User: Which surface of general stress protein CsbD, from Ohtaekwangia koreensis, does this nanobody cover?

Target: MLNNQESESKSLPKTWVDQKANLRKKFTVLRDPDLNYEESEKTEMISKLQAKLGLSDERLLSIMEGR

Starting binder: QVQLVESGGGLVQAGGSLRLSCAASGRTALIQVMAWFRQAPGKEREFVAAVTRDGRTNYADSVKGRFTISRDNAKNTVFLQMNSLKPEDTAVYYCAARILLPEGYGPEYFDYWGQGTQVTVSS

Computed backbone of the complex, before any changes:
Amino acid sequence: MLNNQESESKSLPKTWVDQKANLRKKFTVLRDPDLNYEESEKTEMISKLQAKLGLSDERLLSIMEGR
Amino acid sequence: QVQLVESGGGLVQAGGSLRLSCAASGRTALIQVMAWFRQAPGKEREFVAAVTRDGRTNYADSVKGRFTISRDNAKNTVFLQMNSLKPEDTAVYYCAARILLPEGYGPEYFDYWGQGTQVTVSS
Repeated sequence: MLNNQESESKSLPKTWVDQKANLRKKFTVLRDPDLNYEESEKTEMISKLQAKLGLSDERLLSIMEGR
Repeated sequence: QVQLVESGGGLVQAGGSLRLSCAASGRTALIQVMAWFRQAPGKEREFVAAVTRDGRTNYADSVKGRFTISRDNAKNTVFLQMNSLKPEDTAVYYCAARILLPEGYGPEYFDYWGQGTQVTVSS
């Protein structure tokens, strides 16, 4: 069975799903409700996440990029 | 806390070109996508083009091959080069920005909006 999901290098996220995966890898305490949002509540979700984890904007961006 | 300011609109003859600019200021670190939308009188606001932080682009079919979106990585500025303009491109053009990578490019996915710049293409 051929799989085309293999990645041999770091790549930048293409979707929010990728960004969520990077956050969950870094912070195993995170659960689905911490990262799910309705579009009207997106900014509030991010604010709560940053407060919970003590993250600046720059650090949050870095983690979402897989760093 | 993000402000978007468009510039570069104007009156141009069909077949001509214009370059729009949009400068983002304020809390810009989490912006993942910058985009252009347009709205003609009596019509809904429609997607034109978008560029992600890492440079990936998307275009509405009606502008592919004529319009090019780009961004200046250092200045949080996005540009729309509009070539081969047609009267049907006449509209108010809006800059928009979104935190987080999107599932789509409808206007409901964008968090911040500029006030718009008028583009008028005469026949």

Model: It covers a loop and the adjoining helix from Leu12 to Gln19, a patch around Tyr37, Glu39 and Lys42, and a helical surface that includes Ile46, Asp57, Leu61 and Met64. Numbering is sequential along each chain, with no antibody scheme. All structures and outcomes here are computed predictions, unconfirmed by experiment. Each mutant is compared with the baseline, the best design so far.

User: Binder Leu30 rests on target Asp57, Leu60 and Leu61, while binder Arg56 touches Lys14 and hydrogen-bonds to the Pro13 backbone. What happens to binding with glutamate in place of Leu30 and lysine in place of Arg56?

Model: Predicted binding deteriorates sharply, and no reliable pose emerges. Glutamate may be unwelcome beside the target's leucines and acidic Asp57, though the lysine could contribute.

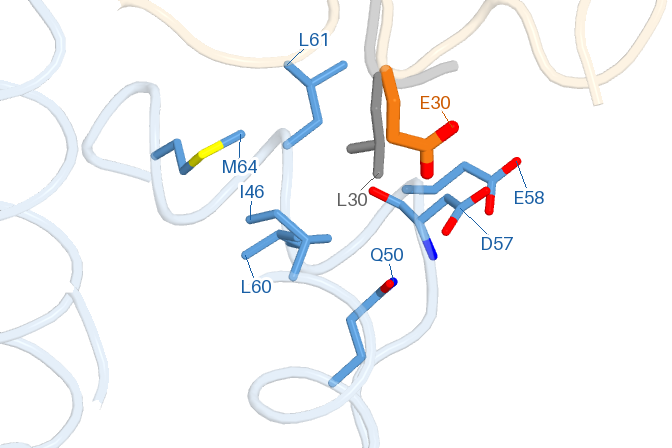
Glutamate in place of Leu30, overlaid on the baseline pose near target Asp57, Leu60 and Leu61, with the old side chain gray, the new orange and target residues blue. In every panel, a dashed line is a polar contact in that particular model; the text follows the consensus of the predictions, so the two can differ.

User: Rate phenylalanine in place of Leu100 with tryptophan in place of Leu101. In the binder's CDR3 loop, the first leucine touches target Trp16, Tyr37, Lys42, Ile46 and Met64; the second lies along Pro13 to Thr15 and Gln19.

Model: Very harmful, by prediction. The binder has no convincing placement, perhaps because the rings are too bulky for sites that fit leucine.

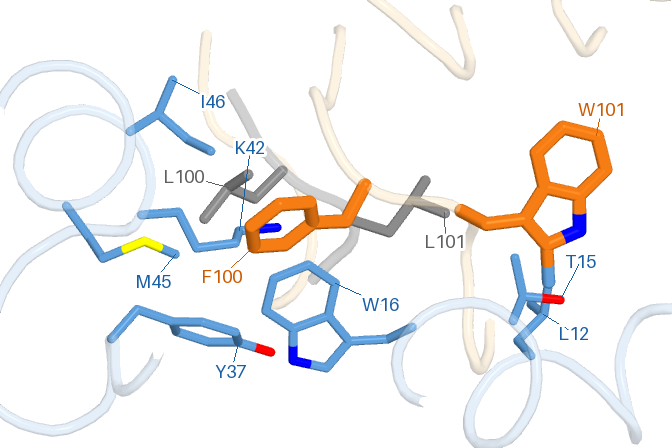
Phenylalanine in place of Leu100 and tryptophan in place of Leu101, near target Trp16, Tyr37 and Ile46.

User: Binder Ala29 only grazes target Asp57, Glu58 and Leu61. With asparagine in place of Ala29, and tyrosine in place of Leu101 against the target's loop, do we lose affinity?

Model: Yes, predicted affinity falls steeply, leaving no dependable pose. A ring might disturb the backbone hydrogen bond from position 101 to target Gln19, but neither mutation is tested alone.

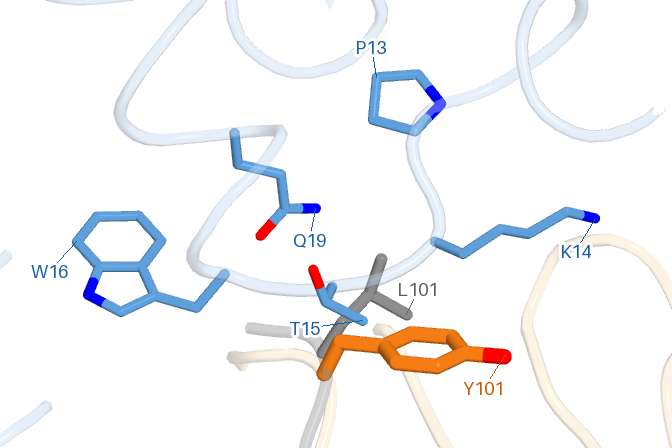
Tyrosine in place of Leu101, near target Pro13, Thr15 and Gln19.

User: Binder Arg27 hydrogen-bonds to target Gln50 and forms a salt bridge with Asp57; binder Asp111 pairs with target Lys42. What happens with phenylalanine in place of Arg27 and lysine in place of Asp111?

Model: Binding is expected to deteriorate greatly. The pose is uncertain, but neither salt bridge could survive, and the new lysine may repel target Lys42.

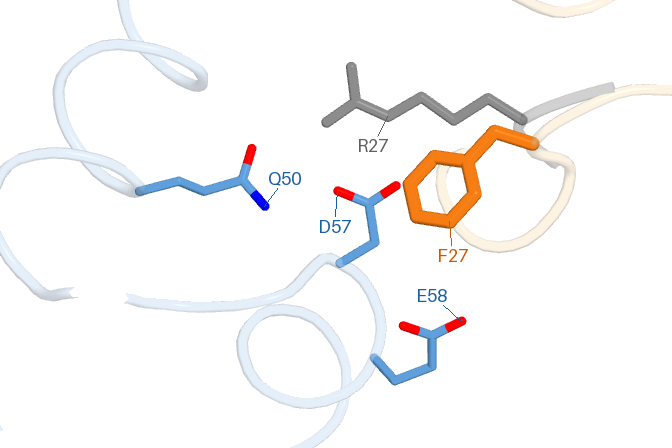
Phenylalanine in place of Arg27, overlaid on the baseline pose near target Gln50 and Asp57.

User: Binder Gln32 hydrogen-bonds to target Gln19, and binder Asp54 leans on Leu12. Rate phenylalanine in place of Gln32 with valine in place of Asp54.

Model: Most likely harmful, the prediction says. The ring meets target Leu61, Met64 and Glu65, while valine just brushes Glu65. The Gln19 bond disappears, as does binder Arg56's bond to target Pro13, and the new packing apparently cannot compensate.

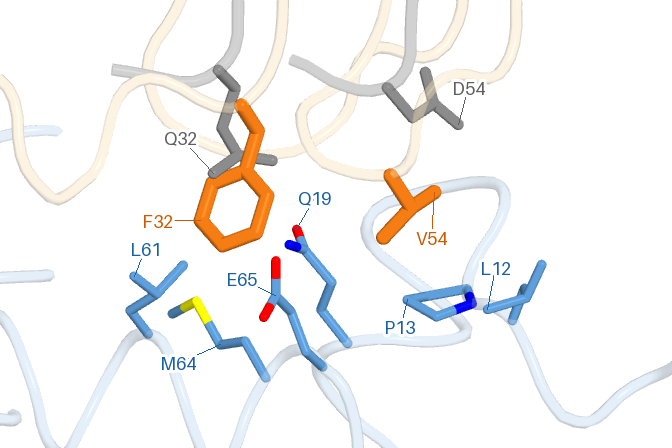
Phenylalanine in place of Gln32 and valine in place of Asp54, near target Leu12, Gln19 and Glu65.

User: Binder Arg98 bonds with target Tyr37 and Glu39 but lies against positively charged Lys42. Do we lose affinity with lysine in place of Arg98, plus alanine in place of Leu100 beside target Trp16?

Model: Yes, computed affinity drops a long way, with no trustworthy pose. Alanine probably leaves a hydrophobic site underfilled, while lysine keeps a positive charge near target Lys42.

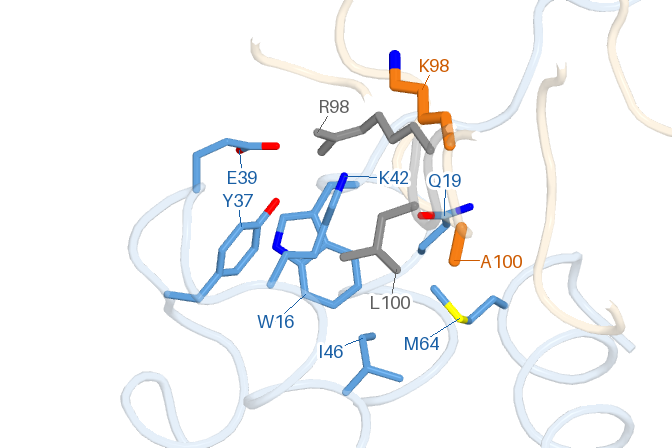
Lysine in place of Arg98 and alanine in place of Leu100, near target Trp16, Tyr37 and Lys42.

User: Binder Asn58 has no stable target contact, and binder Tyr109 lies against target Glu39. What happens with lysine in place of Asn58 and asparagine in place of Tyr109?

Model: Predicted binding stays about level, and the mutations are not kept. The lysine finds no steady partner, and asparagine skims target Glu39 and Lys42, suggesting that the tyrosine ring contributes little.

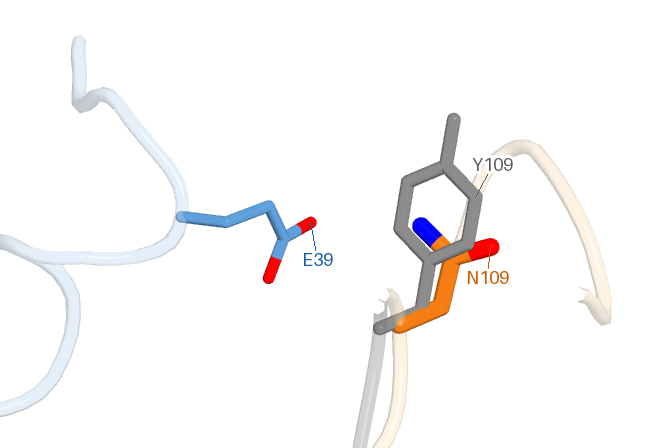
Asparagine in place of Tyr109, near target Glu39.

User: Rate valine in place of Arg98, the partner of target Tyr37 and Glu39, with glycine in place of Glu103, which has no consistent contact.

Model: Severely harmful in the prediction, with no settled pose. Valine cannot make arginine's polar bonds, and glycine may make CDR3 too flexible.

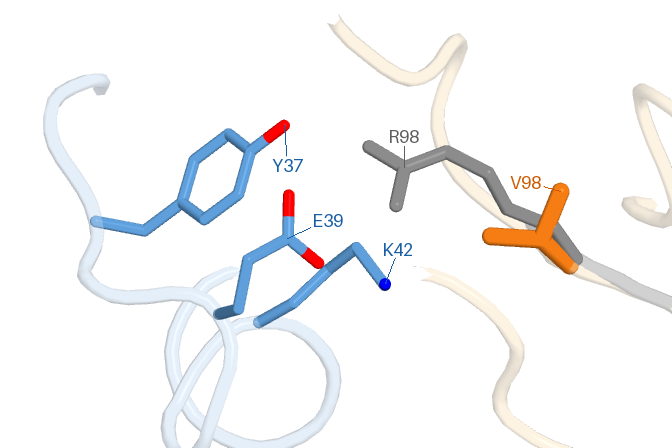
Valine in place of Arg98, overlaid on the baseline pose near target Tyr37, Glu39 and Lys42.

User: Binder Leu30 and Arg53 both touch target Leu61, and the arginine pairs with Glu65. Do we lose affinity with tryptophan in place of Leu30 and valine in place of Arg53?

Model: Yes, modelled affinity falls. Tryptophan reaches further, to target Ile46 and Met64, and hydrogen-bonds to Asp57, but valine loses touch with the target. The missing salt bridge, with lost packing at binder Arg98 and Tyr109, may outweigh those gains.

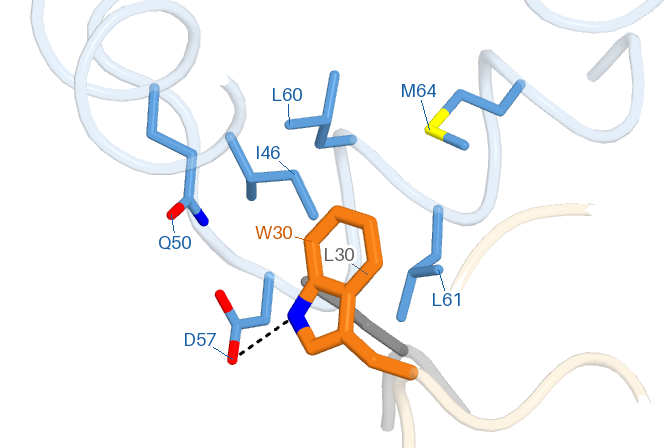
Tryptophan in place of Leu30, near target Ile46, Asp57 and Met64.

User: What happens with serine in place of Arg56, which holds target Pro13 and Lys14, and leucine in place of Arg98, which holds Tyr37 and Glu39?

Model: Binding is predicted to deteriorate. Serine makes no lasting contact, leucine hardly reaches target Lys42, and binder Leu101 loses its backbone bond to target Gln19. Giving up polar bonds without replacements is the likely cost.

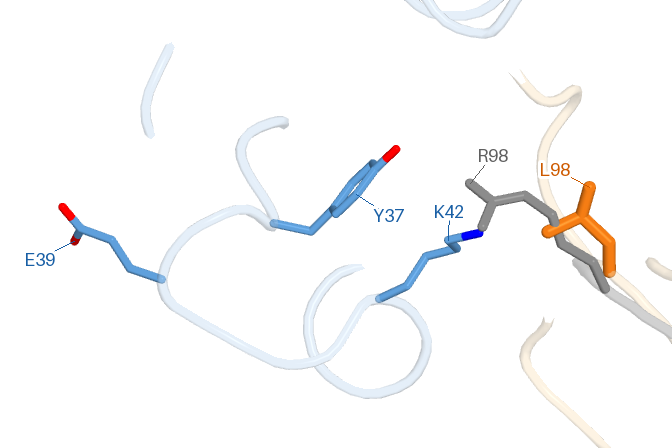
Leucine in place of Arg98, near target Tyr37, Glu39 and Lys42.

User: Rate serine in place of Leu30 with histidine in place of Leu101. These leucines cover target Leu60 and Leu61, and Pro13 to Thr15, respectively.

Model: Very harmful, as computed, and the complex has no clear arrangement. Both replacements are more polar, so hydrophobic packing plausibly suffers at both sites.

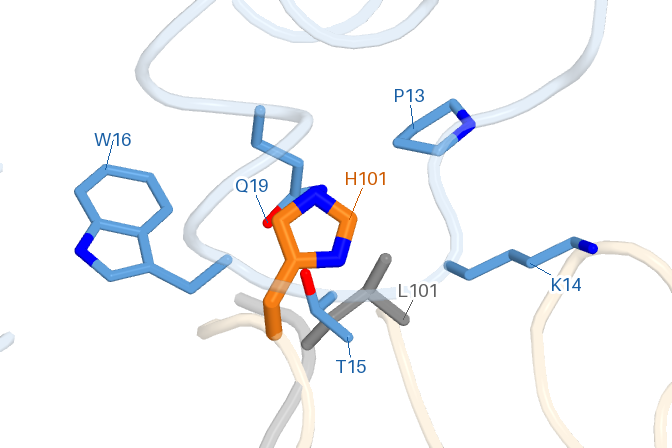
Histidine in place of Leu101, overlaid on the baseline pose near target Pro13, Thr15 and Gln19.

User: Do we lose affinity with tyrosine in place of Gln32, the partner of target Gln19, and histidine in place of Tyr109, next to target Glu39?

Model: Yes, predicted affinity falls. The new tyrosine lies on target Leu61 and Glu65, histidine scarcely meets Glu39, and binder Arg56 slips off target Lys14. Both rings tried at position 32 give up the Gln19 bond, which suggests it matters.

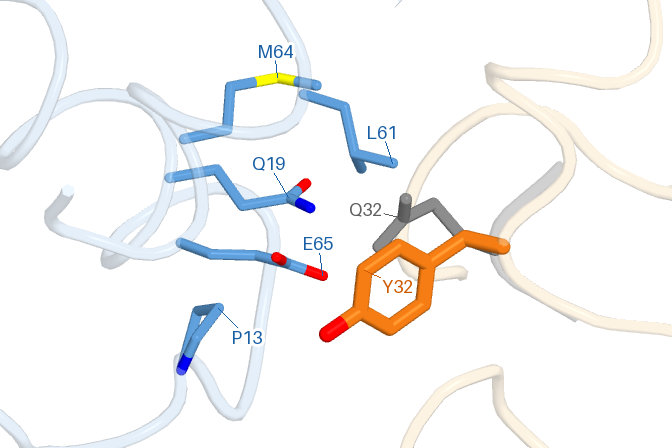
Tyrosine in place of Gln32, near target Gln19, Leu61 and Glu65.

User: What happens with phenylalanine in place of Leu100, among target Trp16, Tyr37 and Ile46, and aspartate in place of Tyr109, against target Glu39?

Model: Modelled binding deteriorates badly, without a credible pose. Phenylalanine here has now featured in two large losses, hinting at a tight site, although aspartate could also repel Glu39.

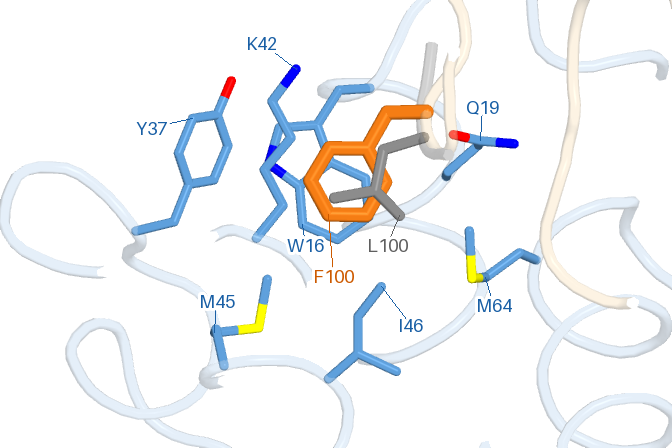
Phenylalanine in place of Leu100, near target Trp16, Tyr37 and Ile46.

User: Rate phenylalanine in place of Leu30, on target Asp57, Leu60 and Leu61, with leucine in place of Tyr109, on target Glu39.

Model: It is expected to be harmful. The ring adds target Ile46 and Met64, and binder Arg27 gains a hydrogen bond to target Ser47. However, the new leucine makes only glancing contact, and binder Leu101 loses its bond to target Gln19. Extra bulk may shift the whole binder.

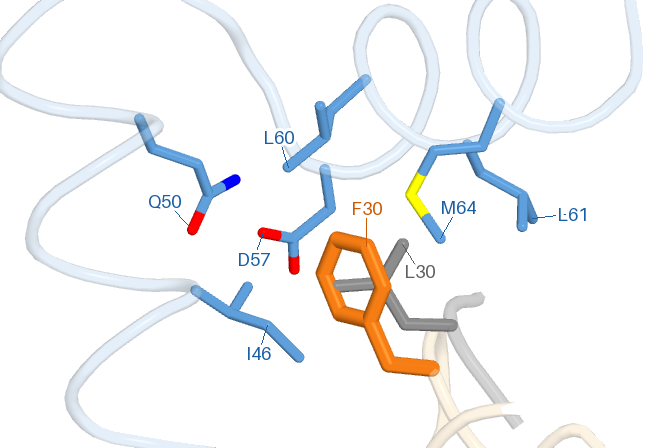
Phenylalanine in place of Leu30, near target Ile46, Leu61 and Met64.

User: Do we lose affinity with tyrosine in place of Leu30, on that same patch, and tryptophan in place of Asp111, the partner of target Lys42?

Model: Yes, a large fall is predicted, and the pose is unresolved. Crowding at position 30 and removal of the salt bridge are both possible causes.

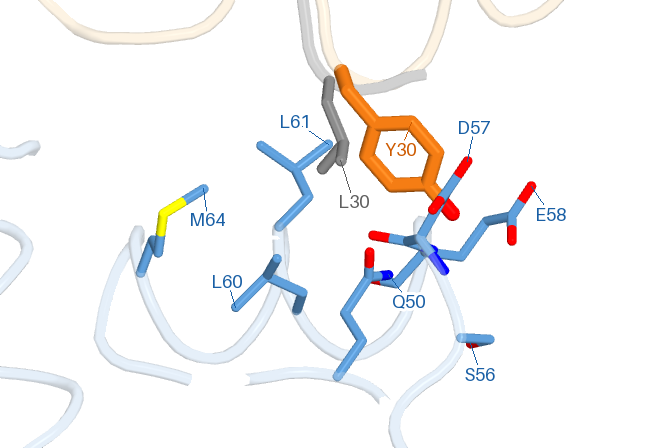
Tyrosine in place of Leu30, overlaid on the baseline pose near target Asp57, Leu60 and Leu61.

User: What happens with aspartate in place of Arg98 and arginine in place of Tyr109? Both old residues contact target Glu39, and Arg98 also meets Tyr37 and Lys42.

Model: Predicted binding improves, and this mutant becomes the baseline. Binder Asp98 forms a salt bridge with target Lys42, and binder Arg109 makes a backbone hydrogen bond with the same lysine. Elsewhere, binder Glu103 gains target Thr15, while binder Leu30 and Leu100 shed some packing. Turning repulsion into attraction may explain the gain, since lysine, valine and leucine at 98 offer no such pairing, but the two mutations are not separated.

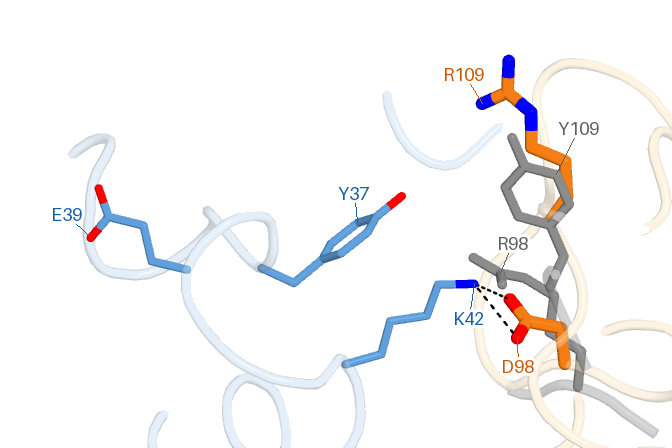
Aspartate in place of Arg98 and arginine in place of Tyr109, near target Tyr37, Glu39 and Lys42.

User: In this baseline, binder Leu30 touches target Asp57 and Leu61, and binder Asp54 touches Leu12. Rate asparagine in place of Leu30 with tryptophan in place of Asp54.

Model: Harmful, according to the prediction. Tryptophan covers target Leu12 and Pro13, but asparagine keeps only Asp57, and binder Asp111 stops packing against target Lys42. Losing leucine's hydrophobic contact may be part of the cost.

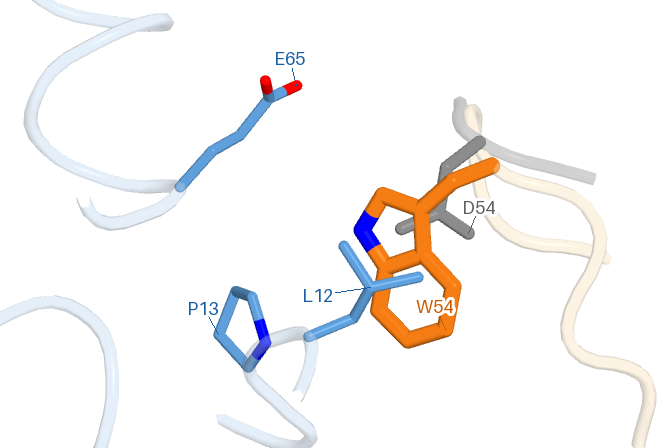
Tryptophan in place of Asp54, near target Leu12, Pro13 and Glu65.

User: Binder Arg27 bonds with target Gln50 and Asp57, and binder Tyr112 hydrogen-bonds to Thr43. Do we lose affinity with tyrosine in place of Arg27 and phenylalanine in place of Tyr112?

Model: No, we gain predicted affinity, and both mutations join the baseline. Binder Tyr27 lies against target Asp57 and hydrogen-bonds to it, while Phe112 only brushes Thr43. Binder Ile99 and Glu103 pick up target Thr43 and Val17, respectively, though binder Arg53 leaves Leu61. CDR3 may be seated better, through either mutation or both.

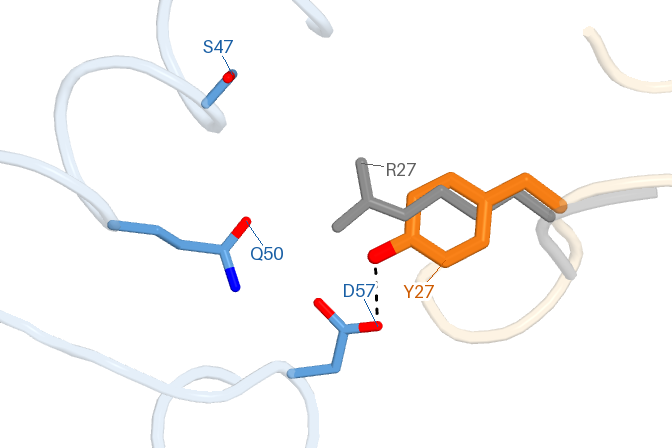
Tyrosine in place of Arg27, near target Ser47, Gln50 and Asp57.

User: What happens with phenylalanine in place of Gln32, still bonded to target Gln19, and threonine in place of Ile99, which sits on target Lys42, Thr43 and Ile46?

Model: Computed binding deteriorates greatly, so the baseline stands. There is no reliable pose to inspect, but phenylalanine cannot make glutamine's hydrogen bond, and threonine offers less hydrophobic surface.

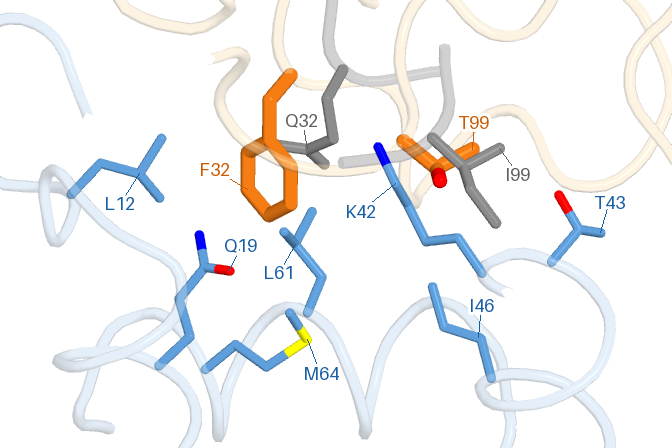
Phenylalanine in place of Gln32 and threonine in place of Ile99, near target Gln19, Lys42 and Ile46.

User: Which design is best overall?

Model: The one with aspartate in place of Arg98, arginine in place of Tyr109, tyrosine in place of Arg27 and phenylalanine in place of Tyr112. It is predicted to bind far better than the start, with moderate confidence in its interface.

Final binder: QVQLVESGGGLVQAGGSLRLSCAASGYTALIQVMAWFRQAPGKEREFVAAVTRDGRTNYADSVKGRFTISRDNAKNTVFLQMNSLKPEDTAVYYCAADILLPEGYGPERFDFWGQGTQVTVSS

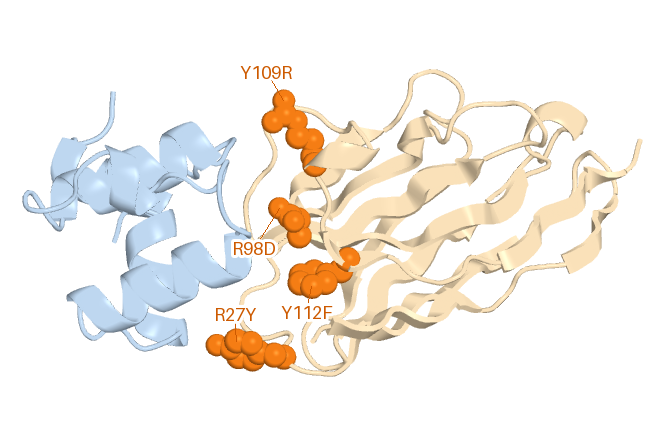
The whole final complex, with the target pale blue, the binder pale orange and side chains that differ from the start as orange spheres.

User: What does this target want from a binder?

Model: The predictions favor medium-sized aliphatic side chains at the core: binder Leu30 on target Leu60 and Leu61, Ile99 on Thr43 and Ile46, Leu100 against Trp16 and Tyr37, and Leu101 along Pro13 to Thr15, with backbone bonds to Trp16 and Gln19.

Around that core they favor matched polar partners: binder Asp98 together with Arg109 at target Lys42, Gln32 at Gln19, Arg56 at the Pro13 backbone, and Tyr27, introduced alongside Phe112, at Asp57.

They disfavor aromatic, small or polar replacements for the core leucines, rings at binder position 32, and lysine or tryptophan at 111. Because every mutant carries two mutations, these preferences are inferences, but added contacts from a large ring repeatedly fail to help when polar bonds are lost along the way.